Biochemist: The target is the CHC2 zinc finger domain-containing protein from Bacteria, possibly one domain of it.
Target sequence: KSPIEEIIGEHVQLRNSGGGNLKGICPFHDEKSPSLSVSPPRGLYYCFGCQAGGDVTRFLRDIEHLDFSEAVERLASRANITLR
The starting template is an antibody Fv, heavy chain H and light chain L, each numbered straight along its own sequence.
Starting sequences: VH: EVQLQESGPSLVKPSQTLSLTCSVTGDSVTSGSWSWIRKFPGNKLEYMGYINPDGDTSYHPSLKSRISITRDTSKNQYYLQLNSVTTEDTATYYCASDDDDVWGAGTTVTVSS VL: DIVLTQSPATLSVTPGDSVSLSCRASQSIFLFLHWYQQKSHESPRLLIKYADELESGIPSRFSGSGSGTDFTLSINSVETEDFGMYFCQQILPEIFTFGGGTKLEIK

This is the structural model for those sequences.
């Protein structure tokens, strides 16, 4: 699957929501209903409950409390492991 | 190449159930999300709902009590059922592949006594 | 519910004019907005995905912009085949909604 689907899927249970998108319960705020939308083709996510959104690098920064360089390095490291 | 074609009655009486079929070729009805959309007189579009690969559905809130979307994998078809129709349900009904951005040609349904 | 408001309702132009069509969302939808064209007697046709991504096969005179709540579809030098209805659609869960449409007609 796409990198954003794989990475977000490690933190959120994702389900199909139509239009080629996925939905899940947002990990950035306390809510039971699925307010997170993920677009694998565009490589974007957005939560209409707390307005968190961006690309996979932004997600890693927010979920793992990284800066931009650290997130890019984490993505590069994960890509090497996946290719193995 | 994915192709979709709607079929069903063109005239339905008020209080009856509207039943439409979408025949799909070029892809499996279990491999993506398949939707029903309608266009009212006056050129307003309404996304009615979809069925996803798992068989789960989601419906427009205003229709939730009377709509059902189902599928038959052996015939590669999916269906719209809309209960208790009124004249406000008169519209052109489209089936569509959300994943491939392909629409059927549409079928016009008139709800009239 | 996320409401999309399109303006103007009707836009009368001469071929060769450049135009902009507006779609405003009642709350932020980030980039999760599509634009469709529907000509007379045809099914809707996807033009723009995710606010600004031109769909394959769509002429480059079409472009999209905006994010959050304010979105614009632009047509540079309208051609005769461009007349018809234009709809925006938001694509966030749980259910998608369309704007009321803009009719592009010949002056």
């Amino acid at each position: 699957k796409s990198p954003i689907e794989e990475i977000i899927g490690e933190h959120v249970q994702l389900r199909n929501s139509g239009g080629g998108n996925l939905k899940g319960i947002c990990p950035f705020h306390d809510e039971k209903s699925p307010s997170l939308s993920v677009s694998p083709p565009r490589g974007l996510y957005y939560c209409f409950g707390c307005q968190a959104g961006g690309d996979v690098t932004r997600f890693l920064r927010d979920i793992e409390h990284l800066d931009f360089s650290e997130a890019v390095e984490r993505l590069a490291s994960r890509a090497n492991i996946t290719l193995r | 190449e994915v192709q979709l074609q709607e079929s069903g009655p063109s005239l339905v009486k008020p209080s009856q159930t509207l039943s439409l079929t979408c025949s799909v070729t070029g892809d499996s009805v279990t491999s993506g999300s398949w939707s029903w959309i309608r266009k009212f007189p006056g050129n307003k579009l309404e996304y009615m709902g979809y069925i996803n690969p798992d068989g789960d559905t989601s419906y427009h809130p205003s229709l939730k009590s009377r709509i059902s979307i189902t599928r038959d994998t052996s015939k590669n078809q999916y269906y719209l059922q809309l209960n208790s129709v009124t004249t406000e349900d008169t519209a052109t009904y489209y089936c569509a592949s959300d994943d491939d951005d392909v629409w059927g040609a549409g079928t016009t349904v008139t709800v009239s006594s | 519910d996320i409401v999309l408001t399109q303006s103007p309702a009707t836009l009368s132009v001469t071929p060769g004019d450049s135009v902009s069509l507006s779609c405003r969302a009642s709350q932020s939808i980030f980039l999760f907005l599509h634009w469709y064209q529907q000509k007379s007697h045809e099914s809707p046709r996807l033009l723009i995905k995710y606010a600004d991504e031109l769909e394959s096969g769509i002429p480059s005179r079409f472009s999209g912009s905006g994010s959050g709540t304010d979105f614009t579809l632009s047509i540079n030098s309208v051609e005769t085949e461009d007349f018809g209805m234009y709809f925006c659609q938001q694509i966030l869960p749980e259910i998608f909604t369309f704007g009321g449409g803009t009719k592009l007609e010949i002056k």

Structural biologist: Every structure here, and every effect on binding, is a structure prediction model's reasonable guess; none of it has been measured.

Biochemist: Start with L:L92V + L:E94D, two replacements in the third light-chain loop. In the template, L92 packs against target Y46 and F48, while E94 forms a salt bridge with target K23 and rests on target P34. Does the pair confer improved recognition of the target?

Structural biologist: No, predicted recognition worsens, so the template stays as it was. V92 keeps F48 but loses Y46. D94 keeps the salt bridge to K23 but no longer reaches P34. Elsewhere, H:D54 gains a salt bridge with target R15, which evidently doesn't compensate. The shorter acid's lost contact with P34 may matter, but the pair can't show which replacement does the harm.

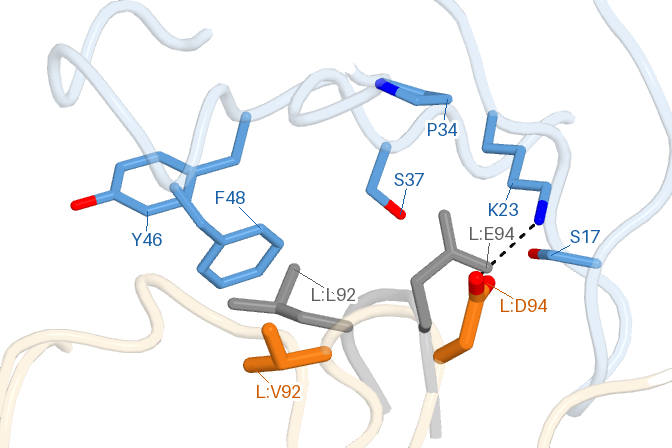
L:L92V + L:E94D beside target K23, P34, Y46 and F48, with the old side chains in gray, the new ones in orange and the target's residues in blue. Throughout, dashed lines are the polar contacts of just the one model drawn; the discussion ignores those that don't recur across predictions.

Biochemist: Next, L:P93S in the same loop. P93 sits between L92 and E94 and packs on target K23, S37 and F48. Quick question: does the replacement make the binder bind the target better?

Structural biologist: No, it is predicted to bind much worse, and the template is unchanged. The model finds no placement for S93 that it trusts, so there are no new contacts to read. Serine is smaller and more polar than proline, and probably covers the ring of F48 less well.

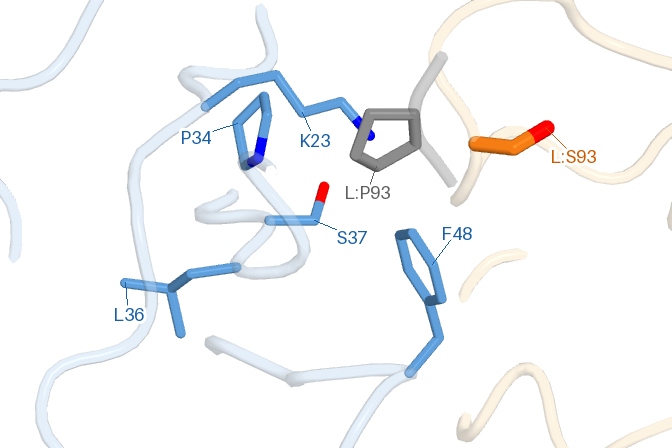
L:P93S with target K23, S37 and F48 nearby.

Biochemist: Now the heavy chain's third loop: H:D99S. D99 has only slight contact with target G19 and G20. Does losing the acid make the binder–target association less stable?

Structural biologist: Yes, the association is predicted to become far less stable, and the template stands. S99 has no reliable modelled position against the target. The slight contacts of D99 don't explain so large a drop. Loss of its negative charge is a possible cause, but only a guess.

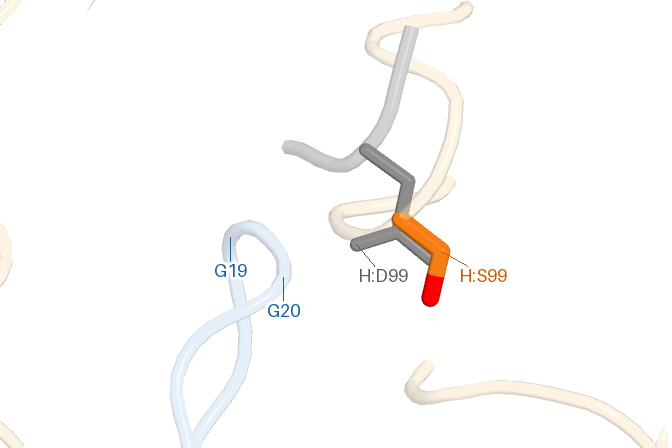
H:D99S near target G19 and G20.

Biochemist: Back to the light chain with L:L92D + L:P93V. L92 packs on target Y46 and F48; P93 packs on target K23, S37 and F48. Which direction does the affinity for the target move?

Structural biologist: Sharply downward, by prediction, so neither replacement is kept. The model has no dependable pose for either new side chain. D92 puts a charge where a greasy side chain met two aromatic rings, which is probably unfavorable. V93 changes at the same time, though, so the blame can't be assigned.

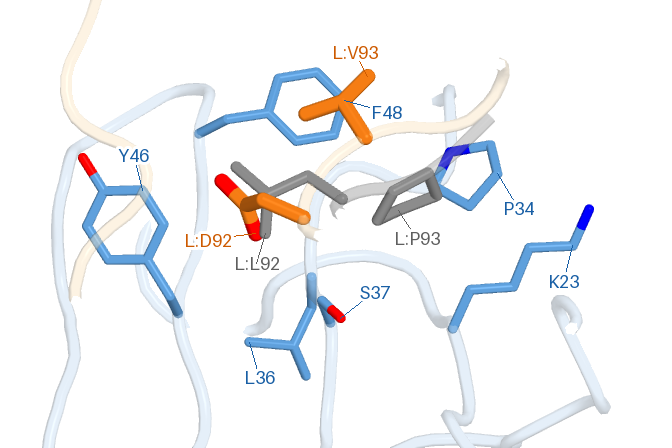
L:L92D + L:P93V, laid onto the earlier design's pose, with target K23, S37, Y46 and F48.

Biochemist: Consider L:I29V in the first light-chain loop. I29 only grazes target Y46, and valine is just slightly smaller. Does the replacement confer improved recognition of the target?

Structural biologist: No, predicted recognition worsens greatly, and I29 stays in the template. V29 isn't placed with any confidence. Such a small trim at a residue with so little contact doesn't account for the size of the loss; the contacts leave this one unexplained.

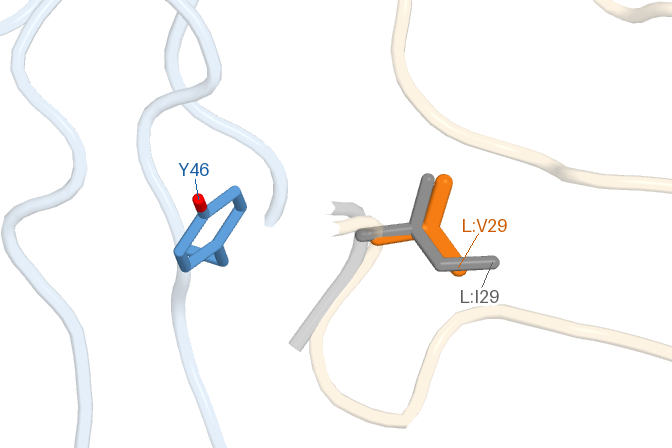
L:I29V beside target Y46.

Biochemist: The next variant spans both chains: H:D54E + L:F32W. H:D54, in the second heavy-chain loop, has no steady contact with the target. L:F32, in the first light-chain loop, packs on target S37, S39, L44, Y45 and Y46. Does this pair make the binder bind the target better?

Structural biologist: Yes, predicted binding goes up, and both replacements enter the template. W32 keeps all five of F32's packing partners and adds an H-bond to S37. E54 now packs on target R15, and H:N52 gains an H-bond to the backbone of target N16. Some light-chain contacts are lost, including the backbone H-bond from I91 to target N21. The larger aromatic ring, which can also form an H-bond, plausibly helps, as may an acid near R15, but the two weren't separated.

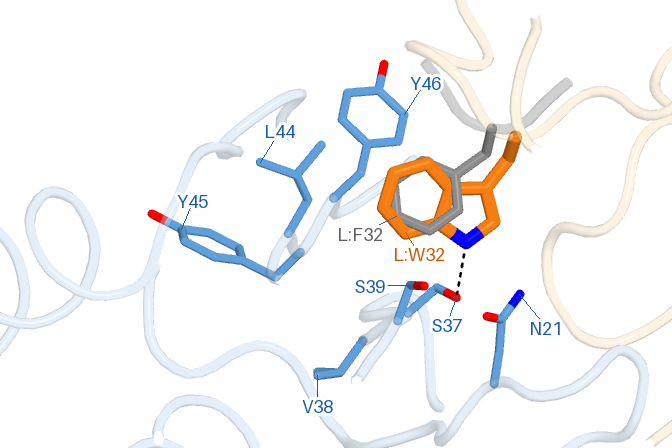
The L:F32W part of the variant, with target S37, S39, L44, Y45 and Y46.

Biochemist: On that updated template, take H:P53S + L:Q27E. H:P53 packs on target N16, and L:Q27 has a marginal contact with target F48. Does the pair make the association less stable?

Structural biologist: Yes, it is predicted to become less stable, so both original residues remain. S53 trades packing on N16 for an H-bond to it, but H:S33 loses its own H-bond to that same residue. E27 has no lasting contact with the target. The H-bonds to N16 look more exchanged than added, which may be why S53 brings no visible gain. Whether Q27E contributes to the loss is unknown.

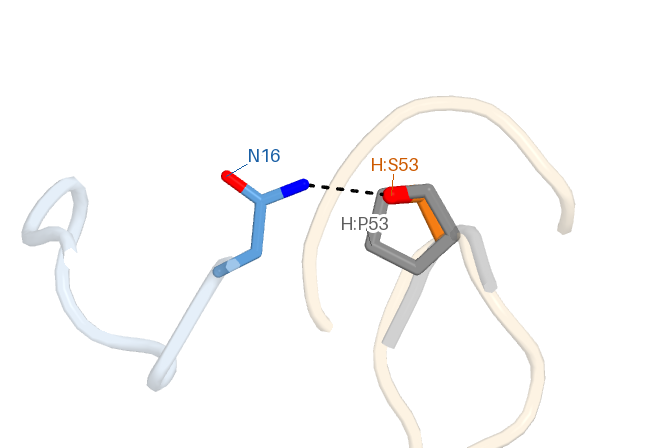
The H:P53S part of the variant, beside target N16.

Biochemist: Return to position 93 with L:P93Y. P93 packs on target K23, S37 and F48, and tyrosine is much larger. Which direction does the affinity move?

Structural biologist: Nowhere, by prediction; it stays about level, and the template keeps P93. Y93 packs only on F48. H:Y50 and H:D98 gain H-bonds to the backbones of target S17 and G19, while H:Y50 loses an H-bond to K23 and L:S28 loses two to Y46. Tyrosine's aromatic ring can still cover F48, and the other gains and losses may roughly cancel.

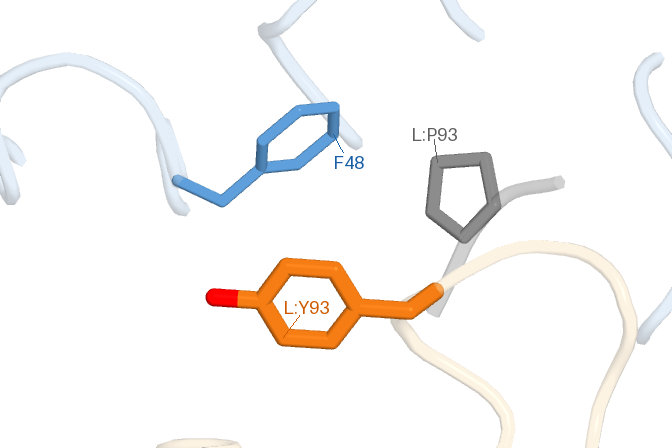
L:P93Y against target F48, with the old binder laid onto the new pose.

Biochemist: Next is H:D98V in the third heavy-chain loop. In this template D98 packs on target G18, and in the starting design it also made an H-bond to the backbone of target G19. Does valine confer improved recognition?

Structural biologist: No, predicted recognition worsens severely, and D98 stays. The model gives V98 no trustworthy position. Valine has neither the charge nor the H-bonding ability of aspartate, a likely handicap beside exposed glycine backbone.

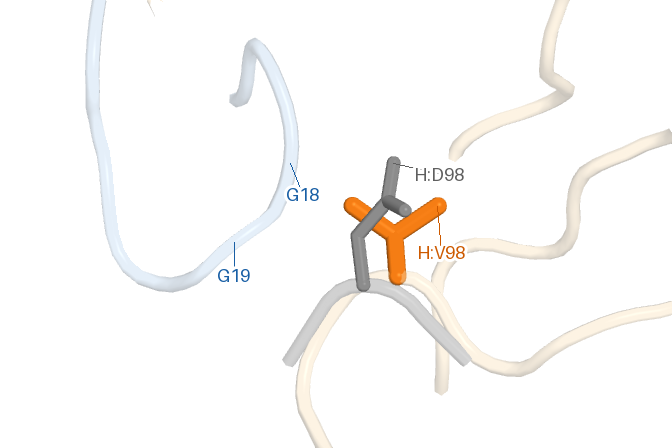
H:D98V near target G18 and G19.

Biochemist: Now L:L92Y + L:F96D. L92 packs on target Y46 and F48, and F96 packs on target G18 and G19. Does the pair make the binder bind better?

Structural biologist: No, it is predicted to bind far worse, and the template is unchanged. Neither new side chain gets a confident placement. D96 replaces a broad aromatic surface with a small charged group, which probably suits packing on two glycines poorly. Y92 is changed too, so its own effect stays hidden.

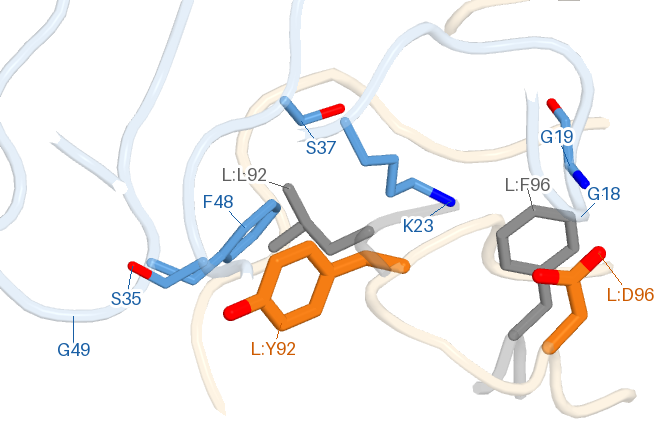
L:L92Y + L:F96D, with target G18, G19 and F48 among the residues drawn.

Biochemist: Try histidine at the heavy-chain position: H:D98H. D98 still packs on target G18 here. Does the replacement make the association less stable?

Structural biologist: Yes, the predicted association becomes much less stable, so aspartate is retained. H98 does have a modelled contact: its backbone H-bonds with the backbones of G19 and G20. H:Y50 also packs on G18, but H:S33 loses its H-bond to N16. As with valine, the acid's negative charge is gone, and the backbone contacts don't appear to make up for it.

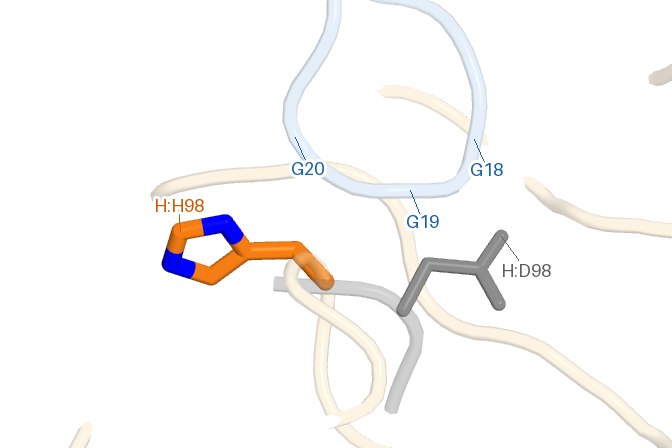
H:D98H beside target G18, G19 and G20.

Biochemist: Now L:L92V by itself, with E94 left in place. L92 packs on target Y46 and F48. Which direction does the affinity for the target move?

Structural biologist: Upward, by prediction, and V92 joins the template alongside H:E54 and L:W32. V92 packs on F48 alone. L:F30 now packs on F48 as well, H:Y50 packs on G18, and H:D98 H-bonds to the backbone of G19. The H-bonds from H:Y50 to K23 and from L:S28 to Y46 are lost. The smaller side chain may let its neighbors settle better. The earlier pair fared worse, but it combined this replacement with E94D on a different template, so the comparison only raises suspicion about E94D.

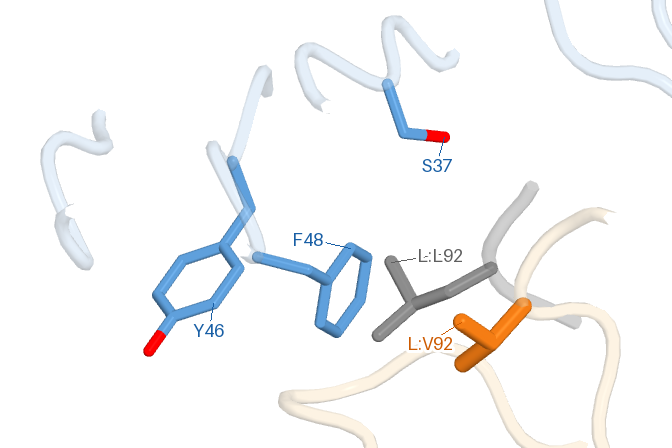
L:L92V with target Y46 and F48.

Biochemist: On this newer template, consider L:E94S. E94 now makes only a light contact with target K23. Does the replacement confer improved recognition?

Structural biologist: No, predicted recognition worsens by a wide margin, and E94 remains. S94 touches K23 just as lightly, and H:S33 loses its H-bond to N16. The direct contacts barely change, so they don't explain the drop by themselves. Removing a negative charge near a lysine is a plausible part of it.

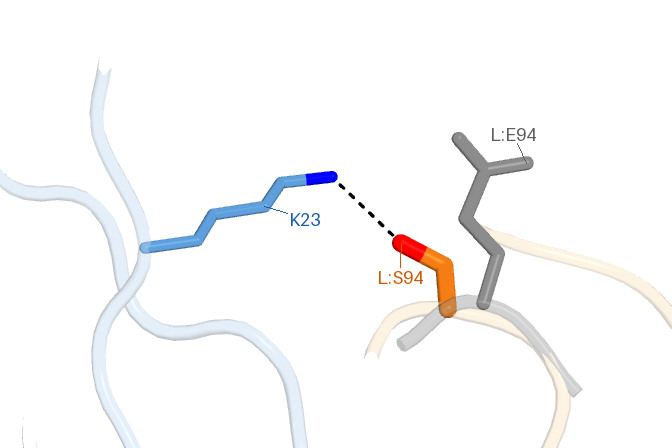
L:E94S beside target K23.

Biochemist: Then H:D98N, which keeps nearly the same size but removes the charge. D98 now packs on target G18 and G19 and H-bonds to the backbone of G19. Does asparagine make the binder bind better?

Structural biologist: No, it is predicted to bind far worse, and D98 stays. N98 still packs on G18 but loses both contacts with G19. New packing by H:E54 on R15 and L:P93 on S37 doesn't rescue it. Since asparagine is so close in size and can also H-bond, the negative charge itself seems to matter, which fits the valine and histidine results.

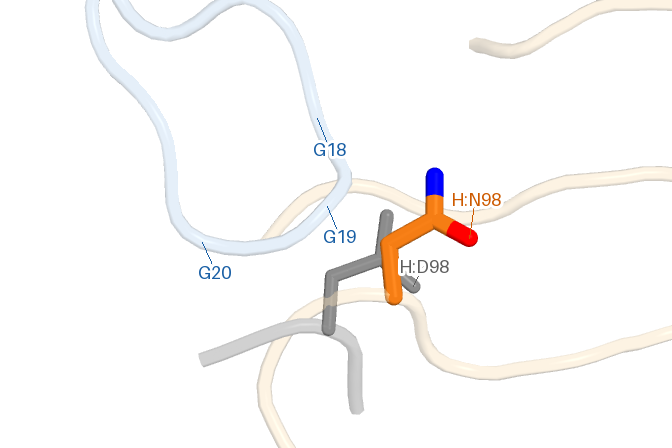
H:D98N near target G18, G19 and G20.

Biochemist: Finally, H:Y50L + L:D52Y. H:Y50 packs on target S17 and G18, and L:D52 forms a salt bridge with target R42. Does the pair make the association less stable?

Structural biologist: Yes, much less stable by prediction, and neither replacement is carried forward. L50 scarcely meets S17, and Y52 has no steady target contact, so the salt bridge to R42 is gone. H:D56 also loses its salt bridge with R15, and H:D98 loses its contacts with G19. Losing an aromatic ring on one chain and an acid on the other could each hurt; the pair doesn't say how much.

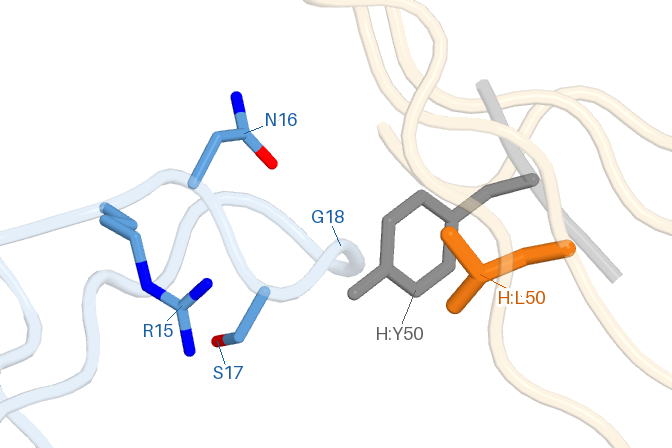
The H:Y50L part of the variant, with target R15, N16, S17 and G18.

Biochemist: Which design stands as the overall best, and what does it carry?

Structural biologist: The template with H:D54E, L:F32W and L:L92V, which is predicted to bind far better than the starting design.
Final sequences: VH: EVQLQESGPSLVKPSQTLSLTCSVTGDSVTSGSWSWIRKFPGNKLEYMGYINPEGDTSYHPSLKSRISITRDTSKNQYYLQLNSVTTEDTATYYCASDDDDVWGAGTTVTVSS VL: DIVLTQSPATLSVTPGDSVSLSCRASQSIFLWLHWYQQKSHESPRLLIKYADELESGIPSRFSGSGSGTDFTLSINSVETEDFGMYFCQQIVPEIFTFGGGTKLEIK

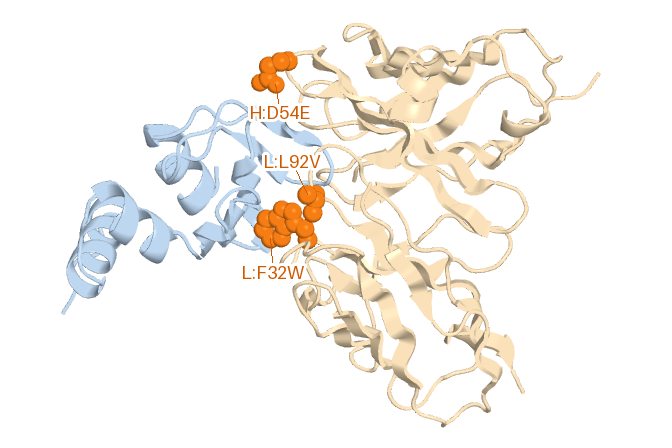
The whole final complex, with the target in pale blue, the binder in pale orange and the side chains that differ from the start as orange spheres.

Biochemist: So what does this target want from a binder?

Structural biologist: The predictions favor an acid at H:98, facing the glycine stretch at target G18 and G19. Valine, histidine and asparagine all fail badly there, making this the best-tested lesson. Keep the acid at H:99 too, where serine does badly. Around target R15 and R42, acids at H:56 and L:52 form salt bridges, and the glutamate at H:54 came in with a winning pair; their separate contributions are unproven.

On the light chain, the predictions favor a large aromatic at L:32 across target S37, S39 and L44, with tryptophan supported only as part of that pair. At L:92, facing F48, a compact greasy side chain suits best: valine beats leucine in the later template, while aspartate and tyrosine appear only in failed pairs. At L:93, proline and tyrosine perform about equally, but serine is poor. Keep glutamate at L:94 near target K23, since serine loses heavily and aspartate was tried only in a losing pair. Keep isoleucine at L:29, though the contacts don't show why. Aromatics at H:50 and L:96 pack along target S17 to G19, and the variants that removed them did badly, each alongside a second change.

Above all, avoid stripping negative charge from the positions near the glycines and K23, and be wary of putting charge where the light chain packs on F48. A light contact in the model is no guarantee that a residue can be replaced safely.